# Minibinder variants against an archease

A tyrosine in a surface loop marks one end of the site on this target, an archease from the TACK group of archaea. From there the site runs across a helical face bordered by strands.

Target sequence: MRWYRELPHMSDALMEAYGRTMPEVFANAARAMMSIMLDVRRVRGALEERCEVQGDDVENLLYNWLECVLNKLQVDGNAFTRFHIDMDDRGTRLSAIMKGERYDPSRHGMGREVKAVTYHMMSVGRRDGLYYARFLLDL

Starting binder, 81 residues: NPYPLTPDKAREIFLRHARNQNAQQMAGVARRVVQLYREARAAGDGEAERGAGEVVAWLREEALKLPPKTQALLQGILAQA

Folding the sequences together gives this model.
Amino acid sequence: MRWYRELPHMSDALMEAYGRTMPEVFANAARAMMSIMLDVRRVRGALEERCEVQGDDVENLLYNWLECVLNKLQVDGNAFTRFHIDMDDRGTRLSAIMKGERYDPSRHGMGREVKAVTYHMMSVGRRDGLYYARFLLDL
Amino acid sequence: NPYPLTPDKAREIFLRHARNQNAQQMAGVARRVVQLYREARAAGDGEAERGAGEVVAWLREEALKLPPKTQALLQGILAQA
Repeated sequence: MRWYRELPHMSDALMEAYGRTMPEVFANAARAMMSIMLDVRRVRGALEERCEVQGDDVENLLYNWLECVLNKLQVDGNAFTRFHIDMDDRGTRLSAIMKGERYDPSRHGMGREVKAVTYHMMSVGRRDGLYYARFLLDL
Repeated sequence: NPYPLTPDKAREIFLRHARNQNAQQMAGVARRVVQLYREARAAGDGEAERGAGEVVAWLREEALKLPPKTQALLQGILAQA
């Protein structure tokens, strides 16, 4: 079963992720974002870090979550691709354990650079018994 | 590494987080730049030291424009350079 996909868009990456729970869809959204930049299947869990984020609503929480993961690569050079997420019932706070390793393009591949997560077209909801998250990545 | 943290990229990322009022992510940029500065100095890499040092100085000025709590957080980090 595929838990994320890229939707058609002219210039940026429009992503959609799915999950049976809200934590699952957030984990799959972060993995979807990382898959634009590198081959997530080749990333090992040599490093473990925590991320704690808050949001005013579930979309703001998703934004701050994706930014936390993206920053680990952009700023620190570490690719995290596996996540365990605990989230409050209101969808305004989460705590994540992230597993990954130092980014190595010779092992992990090279994709498209994600410059930023955007709020444009961002939506979190439920459709056909699954949670979904849709978001646009600035390339 | 196709995604290096250059001086220009560090400033761009910092300004994005400032616009979004994301103090912890601003702090993350500051910490990494200080680390790169200290590593370049320890390695005797003058070009890298100068580049990172210019970003540190720039960050000190940008922090003055931010709310007092965020300014204090950033200046505490930048003092380690």

All structures and changes in binding described here came from computation, not experiment. Each variant was made from the best design so far, called the template, and compared with it. Swaps always refer to the binder.

## 1. R16H and N22Y

With R16H and N22Y, computed binding went down sharply. Arg16, in the binder's first helix, had formed a salt bridge with target Glu67, hydrogen-bonded to Gln74 and the Lys115 backbone, and packed on Ala116. Binder Asn22, in a loop, had only grazed target Asn64. Histidine is shorter than arginine and usually uncharged, but the variant had no reliable pose and neither swap could be singled out.

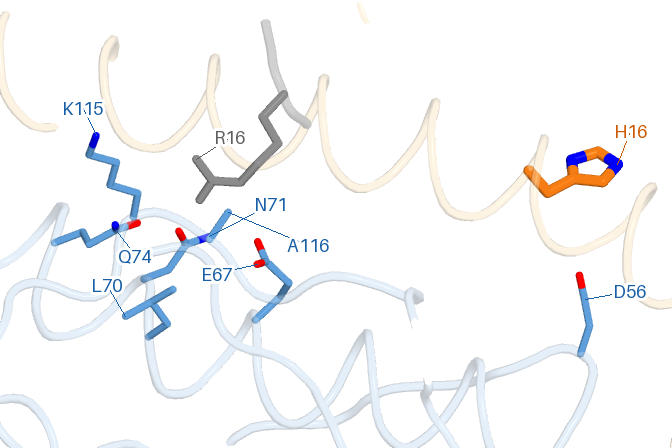
R16H laid onto the template's pose near target Glu67, Gln74, Lys115 and Ala116, with the old side chain gray, the new one orange and target residues blue. Only one of the repeated predictions is pictured each time, with dashes for its possible hydrogen bonds; only those that persist from model to model count as bonds in the text.

## 2. Q25K and V29D

Computed binding fell steeply after Q25K and V29D in the second helix. Binder Gln25 had hydrogen-bonded to and packed against target Asn71, while binder Val29 had brushed target Val75. No dependable pose emerged, though placing charges against these neutral partners may have been costly.

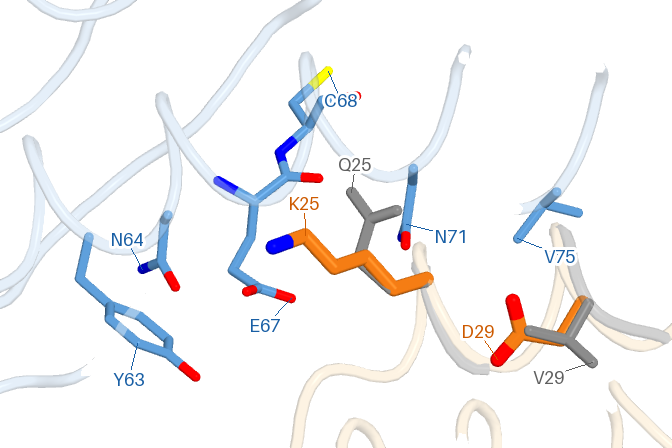
Q25K and V29D laid onto the template's pose near target Asn71 and Val75.

## 3. R16Y and H17L

R16Y with H17L lowered computed binding. Binder Tyr16 still packed on target Ala116 and hydrogen-bonded to the Val117 backbone, but lacked arginine's bonds to Glu67, Gln74 and Lys115. Leucine could not replace binder His17's hydrogen bond to target Asn71. Binder Gln25 lost its bond to Asn71 too, while gaining packing on target Cys68. The depleted polar network probably explained the drop.

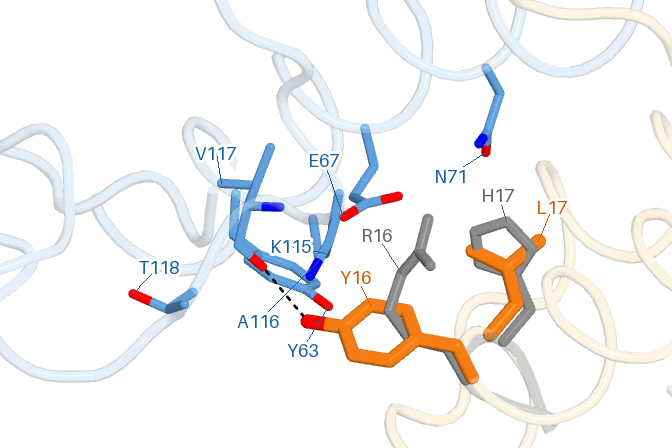
R16Y and H17L near target Glu67, Asn71, Ala116 and Val117.

## 4. R16Y and R32K

Computed binding also went down with R16Y and R32K. Tyrosine again traded the salt bridge and arginine's hydrogen bonds for a bond to the target's Val117 backbone. In the second helix, binder Lys32 kept Arg32's packing on target Val75 but lost its backbone hydrogen bond. Binder His17 gained packing on target Glu67, and binder Tyr3 lost its bond to target Met37 and its packing on Glu113. Either swap could have contributed.

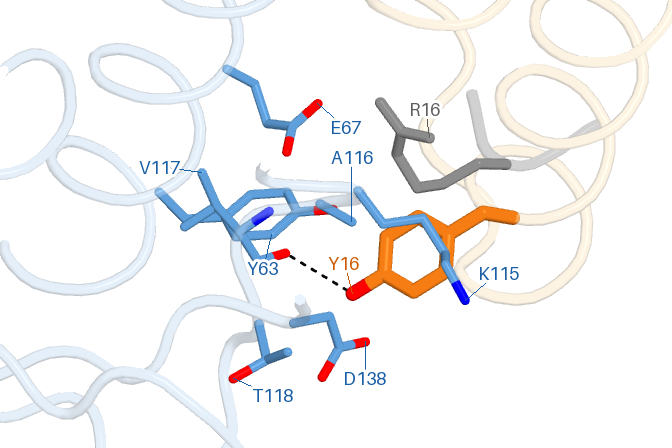
R16Y near target Glu67, Lys115, Ala116 and Val117.

## 5. L5Y and K9S

L5Y and K9S brought a large fall in computed binding. Leu5, in the binder's opening loop, had rested on target Val75, and Lys9, in its first helix, had paired with target Glu113. The pose became uncertain. Serine cannot form that salt bridge, and tyrosine may have been too bulky for the leucine's place.

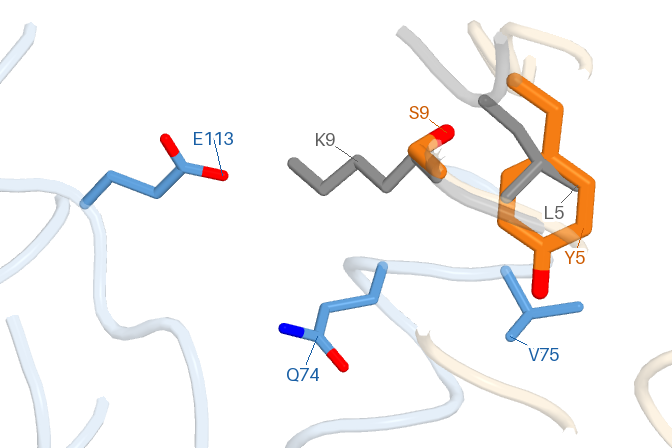
L5Y and K9S laid onto the template's pose near target Val75 and Glu113.

## 6. I13V and R32Y

After I13V and R32Y, computed binding went far down. Binder Ile13, in the first helix, had packed on target Gln74 and Val75, and binder Arg32 had held Val75 as well. Tyrosine removed a positive charge near target Arg102, but any benefit was hidden. Disturbing two contacts with Val75 was a plausible cause, although there was no trustworthy pose to check.

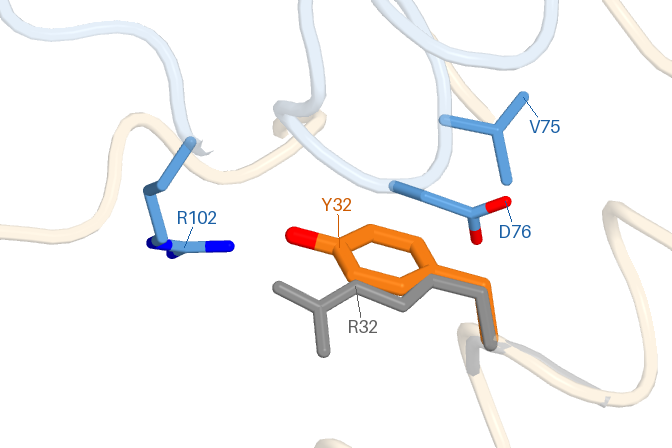
R32Y laid onto the template's pose near target Val75, Asp76 and Arg102.

## 7. R16G

R16G alone reduced computed binding. Glycine made no lasting target contact, and the pose shifted. Binder Val29 settled onto target Val75, but three other interactions disappeared: binder Leu5 with target Val75, Asn20's packing on Tyr63, and Gln25's hydrogen bond to Asn71. The arginine thus appeared to help position the whole binder, though glycine may also have loosened the helix.

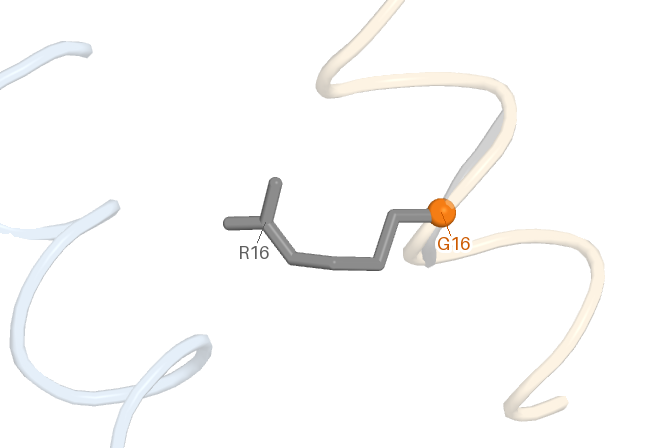
R16G, with the old binder laid onto the new pose and no target residue close enough to draw.

## 8. G28S and A63V

Computed binding went up with G28S and A63V, and this variant became the template. Binder Gly28, in the second helix, had scarcely reached target Val75, whereas serine's small hydroxyl group hydrogen-bonded to target Asn71. Binder position 63, in the third helix, had no stable target contact before or after. The new bond was the likelier explanation, but the swaps were not tested separately.

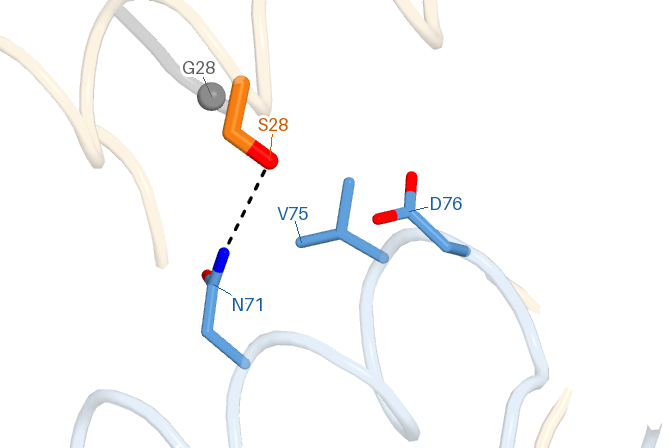
G28S near target Asn71, Val75 and Asp76.

## 9. Y3F and V29A

Y3F and V29A sent computed binding sharply down. In the template, binder Tyr3 had hydrogen-bonded to the backbones of target Met37 and Gly111 and packed on Met37, Tyr103 and Glu113. Phenylalanine, which lacks the hydroxyl, kept only the packing on Tyr103 and Glu113. Binder Ala29 still skimmed target Val75 but no longer Asn71. The visible losses lay mostly at position 3, though the smaller alanine may also have mattered.

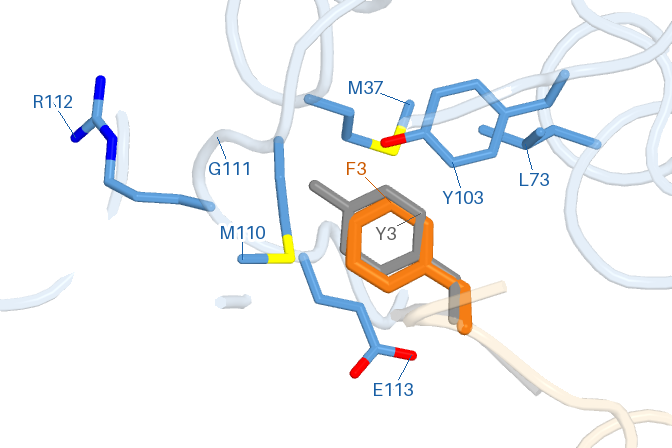
Y3F near target Met37, Tyr103, Gly111 and Glu113.

## 10. P4E

With P4E, computed binding rose greatly, giving a new template. Neither proline nor glutamate held a steady target contact, but the binder's opening loop rearranged. Its Asn1 took over packing on target Tyr103 and Pro105 from Pro2, and its Tyr3 lost the hydrogen bond to the target's Met37 backbone, so that bond was evidently dispensable. Removing proline's rigid ring may have let the loop settle better, although the contacts did not explain the size of the gain.

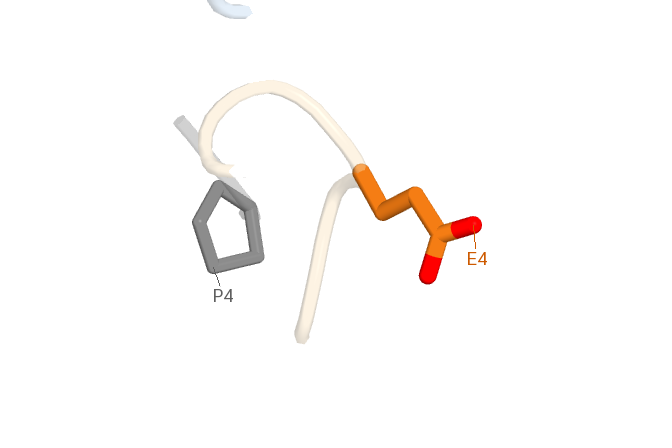
P4E, with no target residue close enough to draw.

## 11. G76A

G76A left computed binding about level, and the template stayed as it was. Alanine generally suits a helix better than glycine, but this position in the binder's fourth helix did not engage the target with either residue.

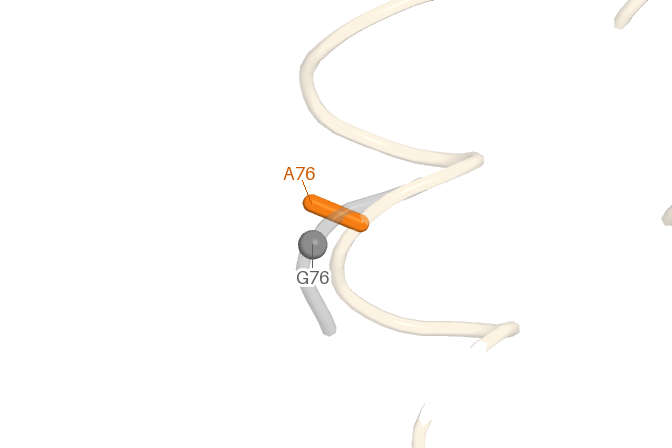
G76A, with no target residue near enough to be shown.

## 12. N20M and L73E

N20M and L73E raised computed binding and were both carried forward. Asn20, in the binder's first helix, had hydrogen-bonded to target Tyr63. Methionine instead packed on both Tyr63 and Tyr119, its long, flexible side chain being well suited to aromatic faces. Binder position 73, in the fourth helix, stayed clear of the target. The added packing probably drove the gain, though L73E may have contributed.

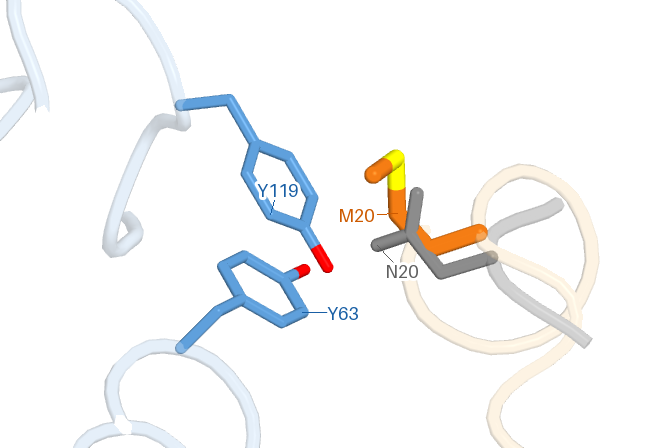
N20M near target Tyr63 and Tyr119.

## 13. Y3V and L5N

Computed binding dropped heavily with Y3V and L5N. Binder Tyr3 had by now been packing on target Leu73, Tyr103 and Glu113, and binder Leu5 on target Val75. The variant could not be placed with confidence. Shrinking one side chain and making the other polar probably stripped the loop of much of its hydrophobic grip.

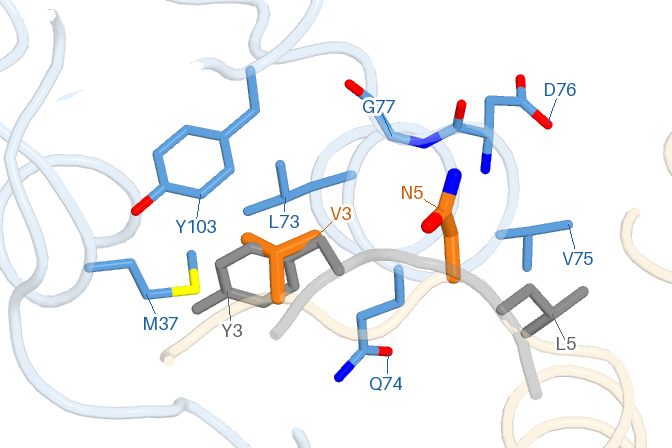
Y3V and L5N near target Leu73, Val75 and Tyr103.

## 14. R16E

Computed binding went down with R16E. Glutamate kept none of binder Arg16's contacts with target Glu67, Gln74, Lys115 and Ala116. Charge repulsion from Glu67 was possible, but since glycine had also lowered computed binding, losing the arginine may have been enough.

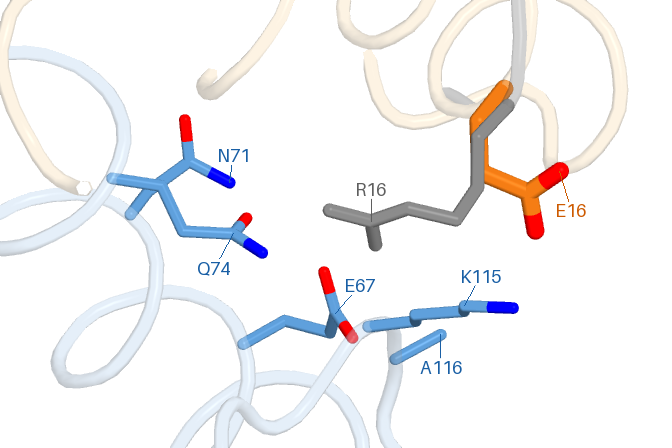
R16E near target Glu67, Gln74, Lys115 and Ala116.

## 15. Y3M and R16H

Together, Y3M and R16H weakened computed binding. Binder Met3 packed on target Leu73 and Tyr103 but missed Glu113, and binder Asn1 came off Tyr103. Binder His16 managed a hydrogen bond to target Glu67 in place of the salt bridge and lost arginine's other contacts. Both replacements seemed to be only partial substitutes.

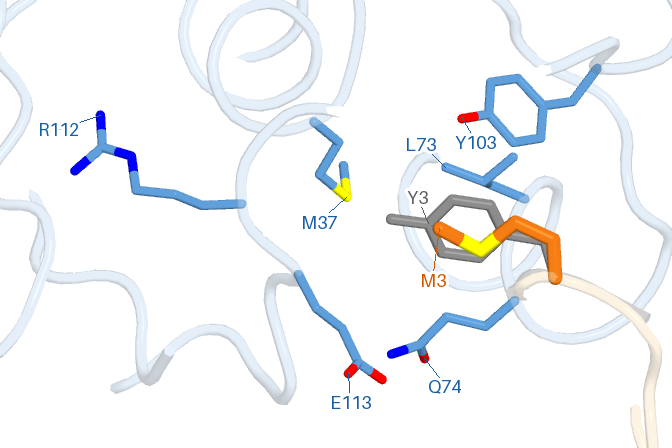
Y3M near target Leu73, Tyr103 and Glu113.

## 16. M20L

M20L took computed binding down. Leucine only brushed target Tyr63 and missed Tyr119, and binder Arg16 lost its hydrogen bond to the target's Lys115 backbone. Since both side chains are hydrophobic, this single swap suggested that methionine's reach and unbranched shape mattered.

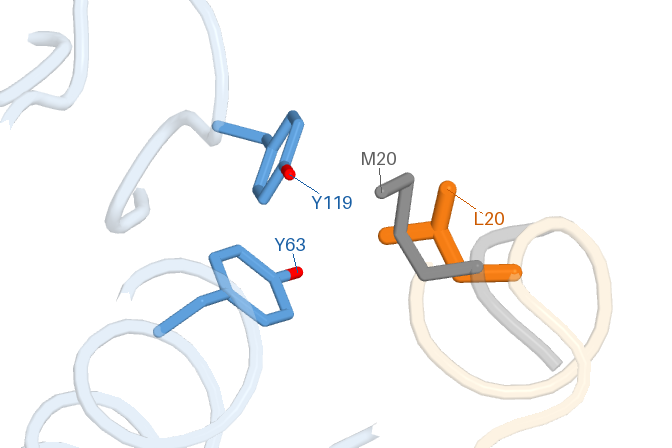
M20L near target Tyr63 and Tyr119.

## 17. N1F and K9R

Computed binding declined with N1F and K9R. Binder Phe1 packed on target Tyr103 and Pro105 as asparagine had, and binder Arg9 kept the salt bridge to target Glu113. Only binder Arg32's packing on target Asp76 was lost, so the contacts offered little explanation.

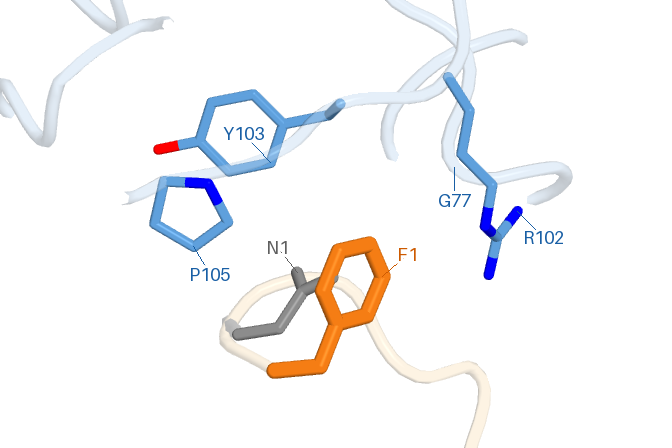
N1F near target Tyr103 and Pro105.

## The best design and what the target favored

Variant 12 was the best overall, carrying P4E, G28S, N20M, A63V and L73E. Its computed binding was far above that of the start, with a confidently predicted interface.

Final sequence: NPYELTPDKAREIFLRHARMQNAQQMASVARRVVQLYREARAAGDGEAERGAGEVVAWLREEVLKLPPKTQAELQGILAQA

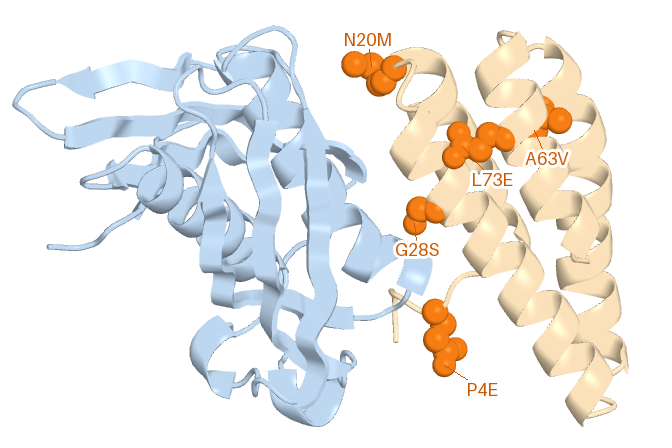
The final complex, with the target pale blue, the binder pale orange and side chains that differ from the start as orange spheres.

The predictions favored arginine at binder position 16, reaching target Glu67, Gln74, Lys115 and Ala116 at once. Every variant that replaced it fared worse. They also favored methionine over leucine at position 20, against target Tyr63 and Tyr119, and glutamate over proline at position 4.

Evidence elsewhere came from paired swaps and was less certain. It favored tyrosine at binder position 3 against target Leu73, Tyr103 and Glu113, lysine at 9 for Glu113, and Leu5, Ile13 and Arg32 around target Val75. Binder His17 and Gln25 supplied hydrogen bonds to target Asn71. Serine at 28 came with a gain, although its own bond to Asn71 was not seen in the final interface.

The predictions argued against shortening the long side chains at 16 and 20, thinning the hydrophobic packing of the opening loop, or adding charges beside target Asn71 and Val75.